Tuning a nanobody to a charged helical surface

The site poses a problem of mixed chemistry: arginines and acidic residues lie among leucines and other nonpolar side chains, mostly on helices. A binder must cover the nonpolar patches without leaving buried charges unpartnered. The target was a DUF4214 domain-containing protein from an unclassified Caulobacter, possibly a single domain of it. All structures and binding effects here were computed, not measured.

Target sequence: MTAGDRFIQSAPLKARFRDAHERRAYQRALEVARRIVDDPSLLEKGRAFLDRFVKDDPRQRRGYALWIETLRLEPEQVVRLLIADDEQGAFLRETAPVFTTISPDMARQLTSRSA

Starting nanobody: EVQLQASGGGLVQAGGSLRLSCAASGRTSSSKDVAWFRQAPGKEREFVTAIGTLGLSTSYTDSVKGRFTISRDNAKNTVYLEMNSLKPEDTAVYYCATTKTVGSRISRSEEDYDYWGQGTQVTVSS

This is the structural model for those sequences.
């Protein structure tokens, strides 16, 4: 059992979804969170993306404000916010940089297991 | 483009408390980090604390950790500094400031802050 598996088992998870699309997005976010706990260096990809696209442009800063601050936190705090069952967590999931790639096979497995 | 108004200073006995406010007007401060700096007589201005644009991340200089709390209310465009367990060493003019650029960390360097409020005097008596 990895640290990521432990984190997911102990975390308060979102249980209610408006539709299957929202549920699938949440399941992908859970897998991203698990991988980040197992390998916090994945957050560096998100930081690099933000540093490239959040320059002195006020519109880019406003659009990514939540992720800029979230990535200042410790990795477990980052993933806790990403998977939270609240409006902030939903926004983070909707706007997340790509931290890791989930294969098509894994994406199908996540959907089947979490129905 | 941002105008800042710092207030809430005063005279207080050691061990007392004060709450400073930094109200912003003009362009919204929701996209900017806000910091408090202070300058005691005869000393360089020094970093005290800062808060990220959404209030999610904070930074404190070591001498104020556990005694000072920074917070923000973006609906009111105001940042607060609650100062508890005040010491004579906290006596200074306190300035609030905002950054022009926001990045992967909160800056503690005054050179990264380009809009400054006028100061508010805090005096802590023995």
């Amino acid at each position: 059992m990895t640290a990521g598996d432990r984190f997911i088992q102990s975390a308060p998870l979102k249980a209610r979804f408006r539709d299957a699309h929202e549920r699938r997005a949440y399941q992908r976010a859970l897998e991203v969170a698990r991988r980040i706990v197992d390998d916090p260096s994945l957050l560096e990809k998100g930081r690099a993306f933000l540093d490239r696209f959040v320059k002195d442009d006020p519109r880019q800063r406003r659009g990514y404000a939540l992720w800029i601050e979230t990535l200042r936190l410790e990795p477990e705090q980052v993933v806790r916010l990403l998977i939270a069952d609240d409006e902030q967590g939903a926004f983070l999931r909707e706007t997340a940089p790509v931290f890791t790639t989930i294969s098509p096979d894994m994406a199908r497995q996540l959907t089947s297991r979490s129905a | 483009e941002v105008q800042l108004q710092a207030s809430g200073g005063g005279l207080v006995q050691a061990g007392g408390s004060l709450r400073l406010s930094c109200a912003a007007s003009g362009r919204t401060s929701s996209s900017k980090d806000v910091a408090w700096f202070r300058q005691a007589p005869g000393k360089e201005r020094e970093f005290v604390t800062a808060i990220g644009t959404l209030g999610l991340s904070t930074s404190y200089t070591d001498s104020v950790k556990g005694r000072f709390t920074i917070s923000r209310d973006n609906a009111k465009n105001t940042v607060y500094l609650e100062m508890n367990s005040l010491k004579p060493e906290d006596t200074a003019v306190y300035y609030c400031a905002t950054t022009k650029t926001v990045g992967s960390r909160i800056s503690r360097s005054e050179e990264d802050y380009d809009y400054w409020g006028q100061g508010t005097q805090v005096t802590v008596s023995s």

Numbering is sequential along each chain, not by an antibody scheme. Substituted residues are always the nanobody's, and the partners they touch are the target's. Initially, the nanobody's CDR2 loop gathered hydrogen bonds around target Glu69, while Asp33 of CDR1 formed a salt bridge with target Arg72. CDR3 reached target Arg61 and Arg72.

The first trial was T53E/G103S. Thr53 in CDR2 hydrogen-bonded to Glu69, and the backbone of Gly103 in CDR3 to Arg72. The variant ranked higher and became the current lead. Both positions kept their backbone bonds, Thr53's additional bond disappeared, and nanobody Val102 gained contact with target Ile68. These small shifts did not clearly explain the gain.

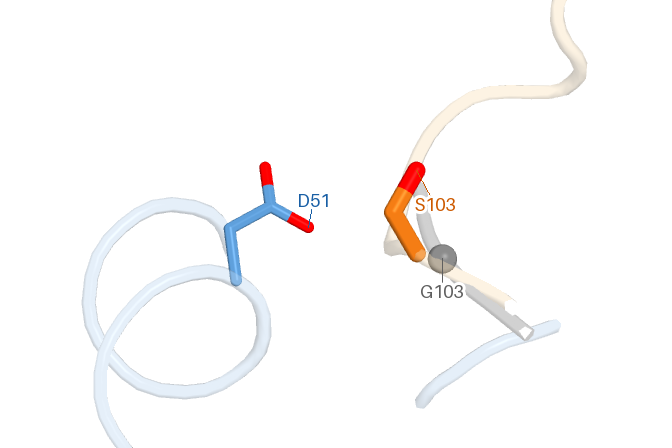
G103S near target Asp51, with the old side chain gray, the new one orange and target residues blue. The close-ups each come from a single predicted structure, whose polar contacts are dashed; the text follows the consensus of the predictions, so the two can differ.

K32G/E53V changed Lys32 in CDR1, which lay against the like-charged Arg61, and Glu53, whose backbone bonded to Glu69. The predicted effect was negative. Val53 kept that bond, but Gly32 made no lasting contact. Lost packing or a looser loop may have outweighed any relief of repulsion.

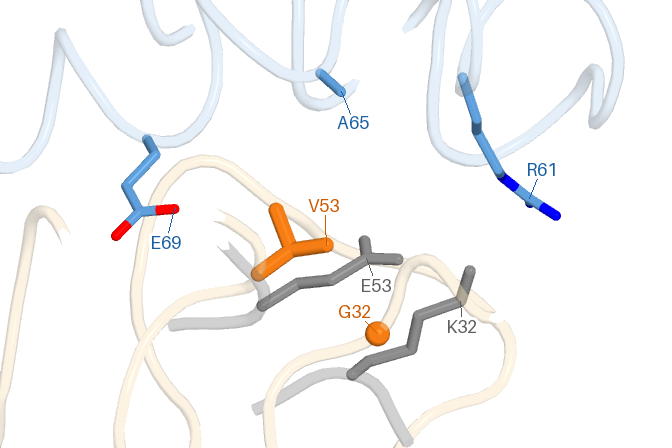
E53V and K32G with target Arg61, Ala65 and Glu69.

D33S/L56G replaced Asp33, the partner of Arg72, and Leu56 in CDR2, which rested on Glu69, Thr70 and Leu73. This variant ranked far lower, and no reliable binding arrangement emerged. Removing a salt bridge and a nonpolar contact together probably cost too much, although their shares could not be separated.

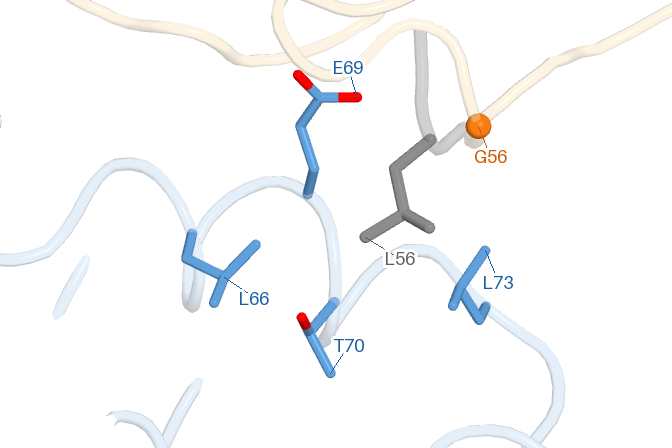
L56G overlaid on the lead's pose, with target Leu66, Glu69, Thr70 and Leu73.

K32E/S57H reversed the charge beside Arg61 and replaced Ser57 in CDR2, which hydrogen-bonded to both Glu69 and Arg72. The pair was predicted to impair binding. Glu32 only grazed Arg61, forming no salt bridge. His57 reached Leu73 but retained only the backbone bond to Glu69, suggesting that the small hydroxyl had suited this spot better.

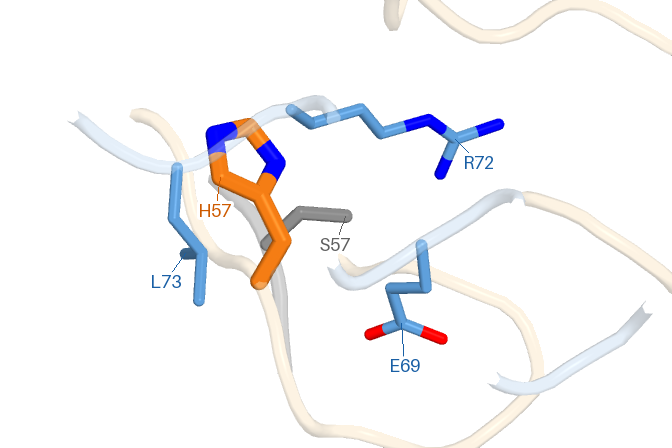
S57H with target Glu69, Arg72 and Leu73.

D33Y/S104Q altered the partner of Arg72 along with Ser104 in CDR3, which touched Arg47 and hydrogen-bonded to Asp51. The predicted effect was strongly negative, and the nanobody could not be placed with confidence. Loss of the Asp33 salt bridge was again a plausible cause, though never tested alone.

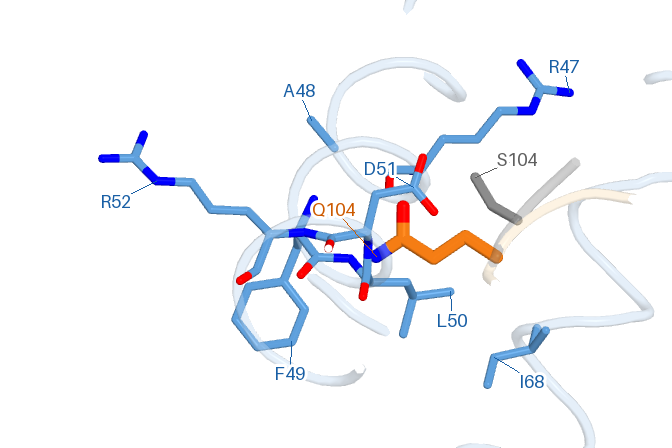
S104Q overlaid on the lead's pose, with target Arg47, Asp51 and Ile68.

G52N added a side chain to CDR2 where Gly52 only brushed Glu69 and Arg72. It ranked far worse, with no dependable model of the complex. A residue with little contact can still matter: glycine probably left room for these target side chains or allowed a necessary loop shape.

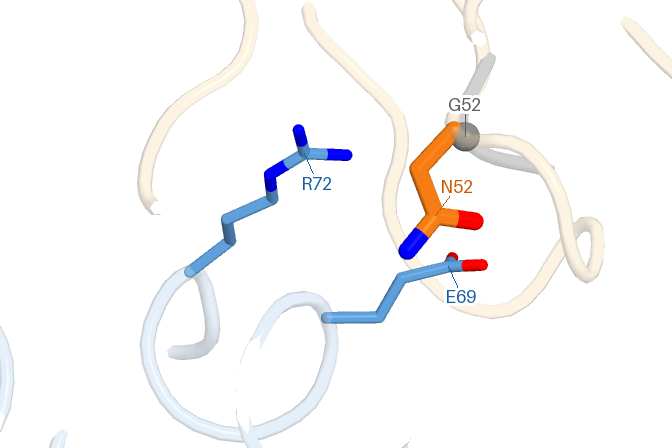
G52N overlaid on the lead's pose, with target Glu69 and Arg72.

L56F put an aromatic ring in place of the leucine touching Glu69, Thr70 and Leu73. It was predicted to impair binding greatly. Phe56 kept Glu69 but otherwise lay against Leu66 and Gln88. In CDR3, Ser104 lost its bonds to target Asp51, and Arg105 its salt bridge with target Glu44. The ring may have shifted the whole nanobody.

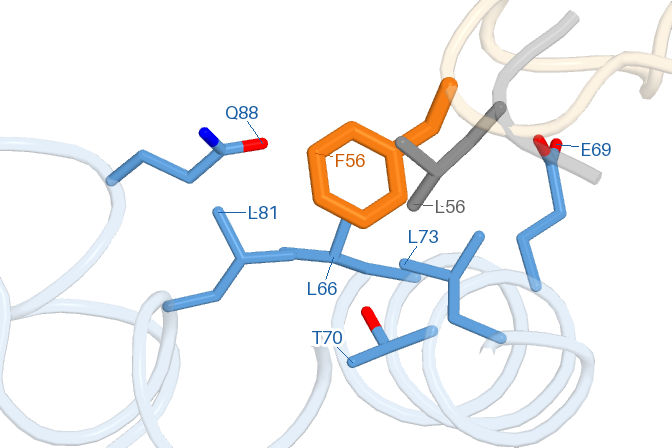
L56F with target Leu66, Glu69, Thr70, Leu73 and Gln88.

S103V/S104I replaced two CDR3 serines, the first bonded through its backbone to Arg72, the second touching Arg47 and bonded to Asp51. The ranking hardly changed, and the lead was kept. Val103 preserved its backbone bond, while Ile104 lay against Asp51 and Ile68 and made a backbone bond to Arg72. These gains apparently balanced the lost bonds to Asp51.

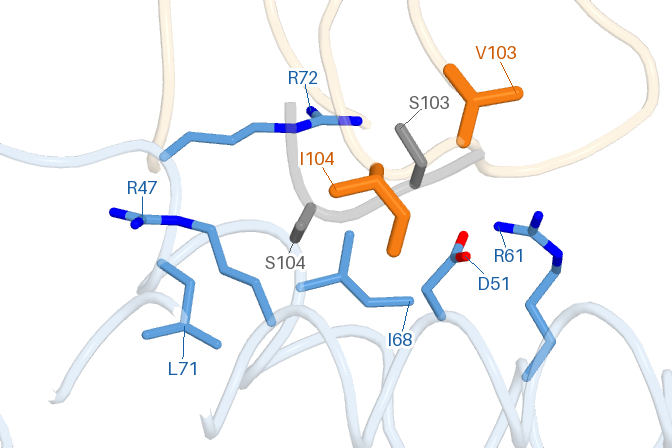
S104I and S103V with target Arg47, Asp51, Ile68 and Arg72.

L54Y changed the CDR2 leucine that covered Ala65, Leu66 and Glu69. It ranked far higher and became the current lead. Tyr54 kept those contacts and hydrogen-bonded to Arg62, which also formed a salt bridge with nanobody Glu53. Nanobody Val102 gained contact with Ala65. Tyrosine probably suited the site because its ring covered the helix while its hydroxyl reached a polar edge.

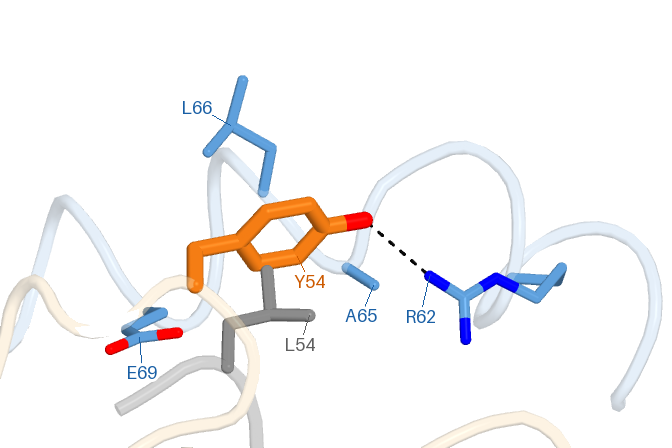
L54Y with target Arg62, Ala65, Leu66 and Glu69.

S104Y/R105Q changed two CDR3 residues that now made only glancing contact, Ser104 with Ile68 and Arg72, and Arg105 with Arg72. The predicted effect was positive, and both substitutions were carried forward. Tyr104 spread across Arg47, Asp51, Ile68 and Leu71 and hydrogen-bonded to Asp51, while Gln105 stayed peripheral. The ring offered the more visible explanation, but removing a positive charge near Arg72 may also have helped.

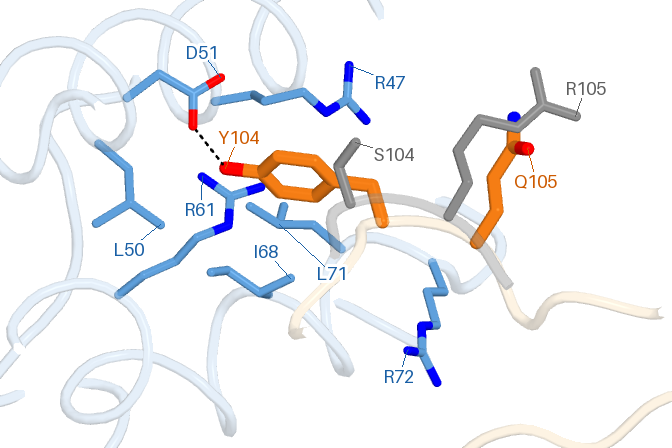
S104Y and R105Q with target Arg47, Asp51, Ile68, Leu71 and Arg72.

K32Q/G52R replaced Lys32, now lying against Arg62, and Gly52, at the fringe of Glu69 and Arg72. The variant ranked much worse and had no convincing placement. Crowding at position 52 would fit the earlier asparagine result, although Gln32 could have contributed.

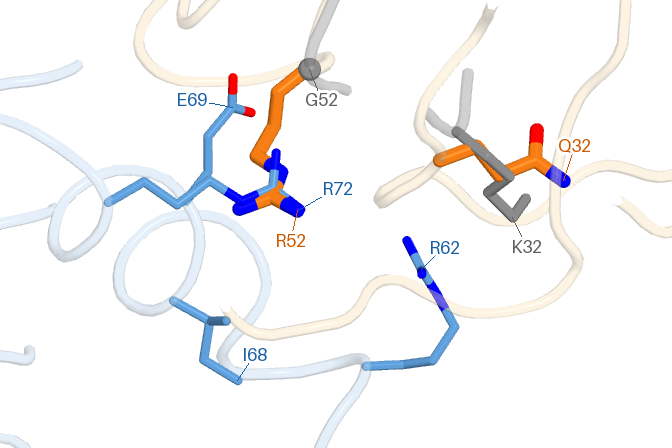
G52R and K32Q overlaid on the lead's pose, with target Arg62, Glu69 and Arg72.

V102Y/I106W enlarged two CDR3 residues. Val102 touched Arg61, Arg62, Ala65 and Ile68, with a backbone bond to Arg61, while Ile106 rested on Arg72. The pair ranked lower. Tyr102 reached Tyr64 but lost both arginines, and nanobody Glu53 lost its salt bridge with Arg62. Trp106 found no new partner. The extra bulk seemed to displace useful contacts.

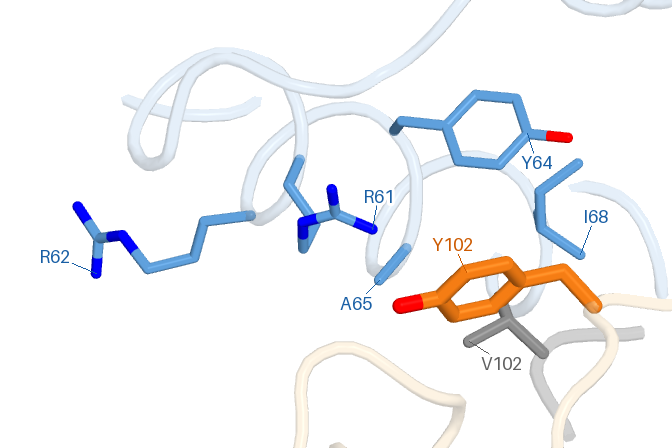
V102Y with target Arg61, Arg62, Tyr64, Ala65 and Ile68.

L56F was then tried in the current lead, where Leu56 touched Glu69, Thr70 and Leu81. It was predicted to impair binding here too. Phe56 reached Leu66, Leu73 and Gln88 but gave up Thr70 and its backbone bond to Glu69. Wider contact apparently did not compensate for a poorer fit.

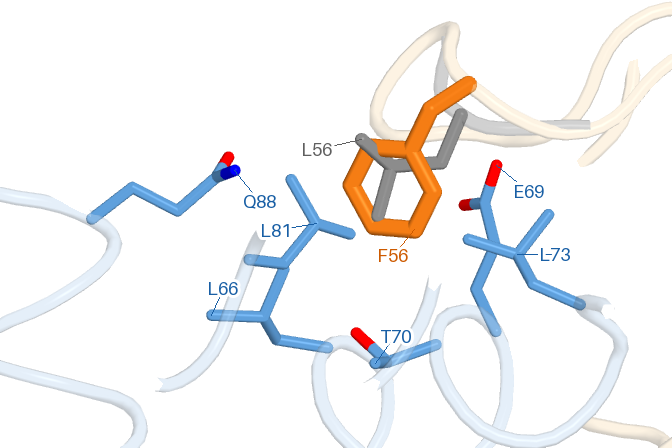
L56F with target Leu66, Glu69, Thr70, Leu81 and Gln88.

G52H/S57T changed Gly52, which skirted Glu69 and Arg72, and Ser57, which hydrogen-bonded to both. The predicted effect was strongly negative, leaving the binding arrangement uncertain. Threonine retains a hydroxyl but adds a methyl group, so either substitution could have crowded this region. The result again fitted a need for glycine at 52.

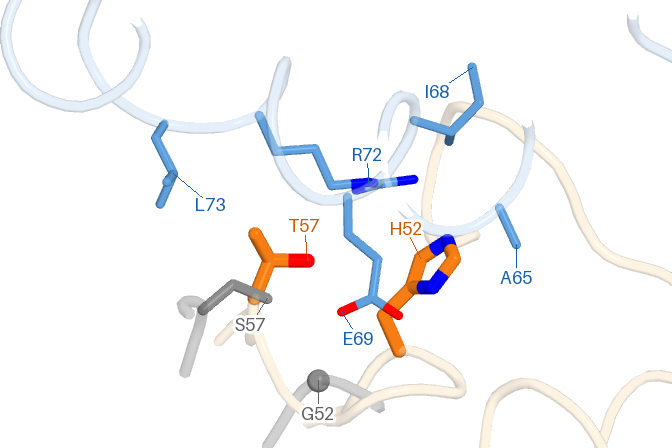
S57T and G52H overlaid on the lead's pose, with target Glu69 and Arg72.

S57V/Y104D replaced the serine bridging Glu69 and Arg72 and the tyrosine spanning Arg47, Asp51, Ile68 and Leu71. The variant ranked far lower. Val57 kept only its backbone hydrogen bond. Asp104 gained a salt bridge with Arg61 and a backbone bond to Arg72, but lost the ring's packing and sat near the like-charged Asp51. Losses at both positions probably outweighed the new bonds.

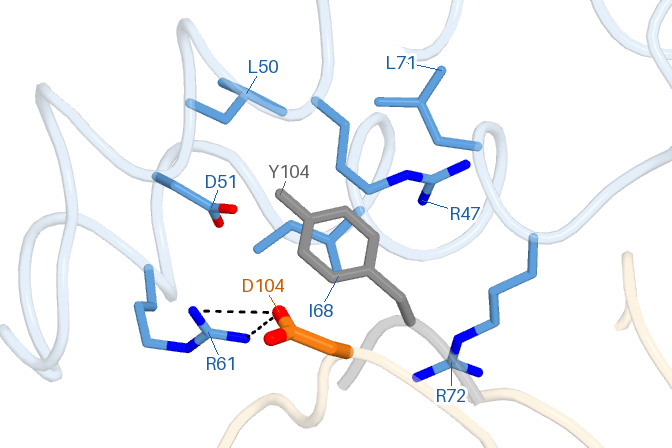
Y104D with target Arg47, Asp51, Arg61, Ile68 and Leu71.

L56I moved the branch point of the side chain touching Glu69, Thr70 and Leu81. The predicted effect was essentially neutral, so leucine stayed. Ile56 kept those contacts and the backbone bond while adding Leu73, suggesting that either medium-sized aliphatic residue fitted.

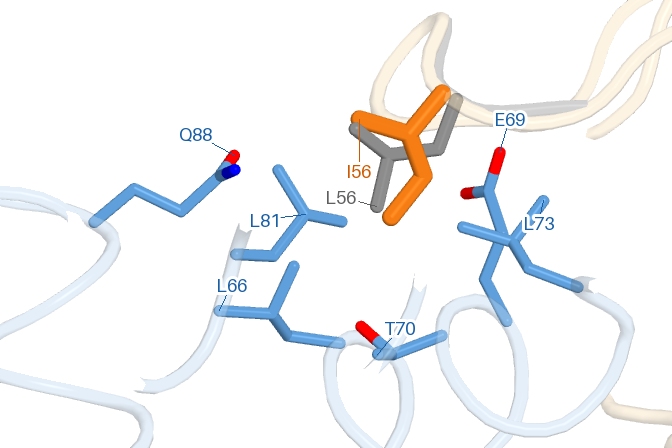
L56I with target Glu69, Thr70, Leu73 and Leu81.

E53Q removed the charge from Glu53, which paired with Arg62 and bonded through its backbone to Glu69. It ranked about level with the current lead and was not adopted. Gln53 kept the backbone bond but lost the salt bridge, while neighboring contacts shifted. That bridge was probably worth little overall, as is common for exposed ion pairs.

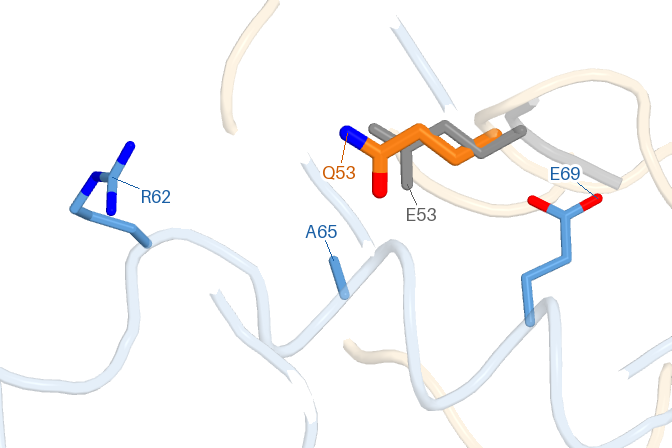
E53Q with target Arg62, Ala65 and Glu69.

Y54S/L56W shrank the residue covering Ala65, Leu66 and Glu69 and enlarged the one touching Glu69, Thr70 and Leu81. The pair ranked far worse. Ser54 hydrogen-bonded to Glu69 but no longer covered the helix. Trp56 extended to Leu66, Leu73 and Gln88, yet both it and nanobody Ser57 lost their bonds to Glu69, and the Glu53 salt bridge disappeared. Moving the bulk along the loop seemed to disrupt its hydrogen-bond network.

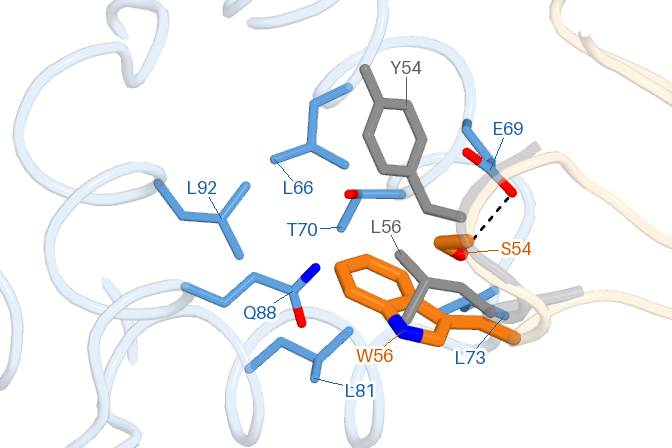
L56W and Y54S with target Leu66, Glu69, Thr70, Leu81 and Gln88.

The best design overall carried T53E/L54Y/G103S/S104Y/R105Q. It ranked far higher than the starting nanobody, and its interface was predicted with confidence.

Final nanobody: EVQLQASGGGLVQAGGSLRLSCAASGRTSSSKDVAWFRQAPGKEREFVTAIGEYGLSTSYTDSVKGRFTISRDNAKNTVYLEMNSLKPEDTAVYYCATTKTVSYQISRSEEDYDYWGQGTQVTVSS

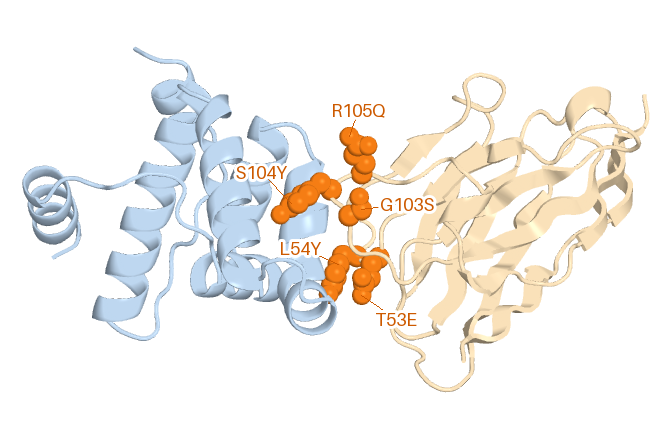
The final complex, with the target pale blue, the nanobody pale orange and side chains that differ from the start as orange spheres.

The predictions favored a binder organized around target Glu69 and Arg72. On the nanobody, that meant CDR2 backbone bonds to Glu69, a small hydroxyl at 57 bridging both residues, an acid at 33 facing Arg72, and glycine at 52. Tyrosine was favored at 54, over target Ala65 and Leu66, and probably at 104, between target Asp51 and Ile68. Position 56 suited leucine or isoleucine, and position 53 accepted glutamate or glutamine. Paired substitutions gave weaker support for keeping Lys32, Val102 and Ile106. The predictions argued against any side chain at 52, aromatic rings at 56, and trading away the polar contacts at 33 and 57, and more tentatively against an acid at 104.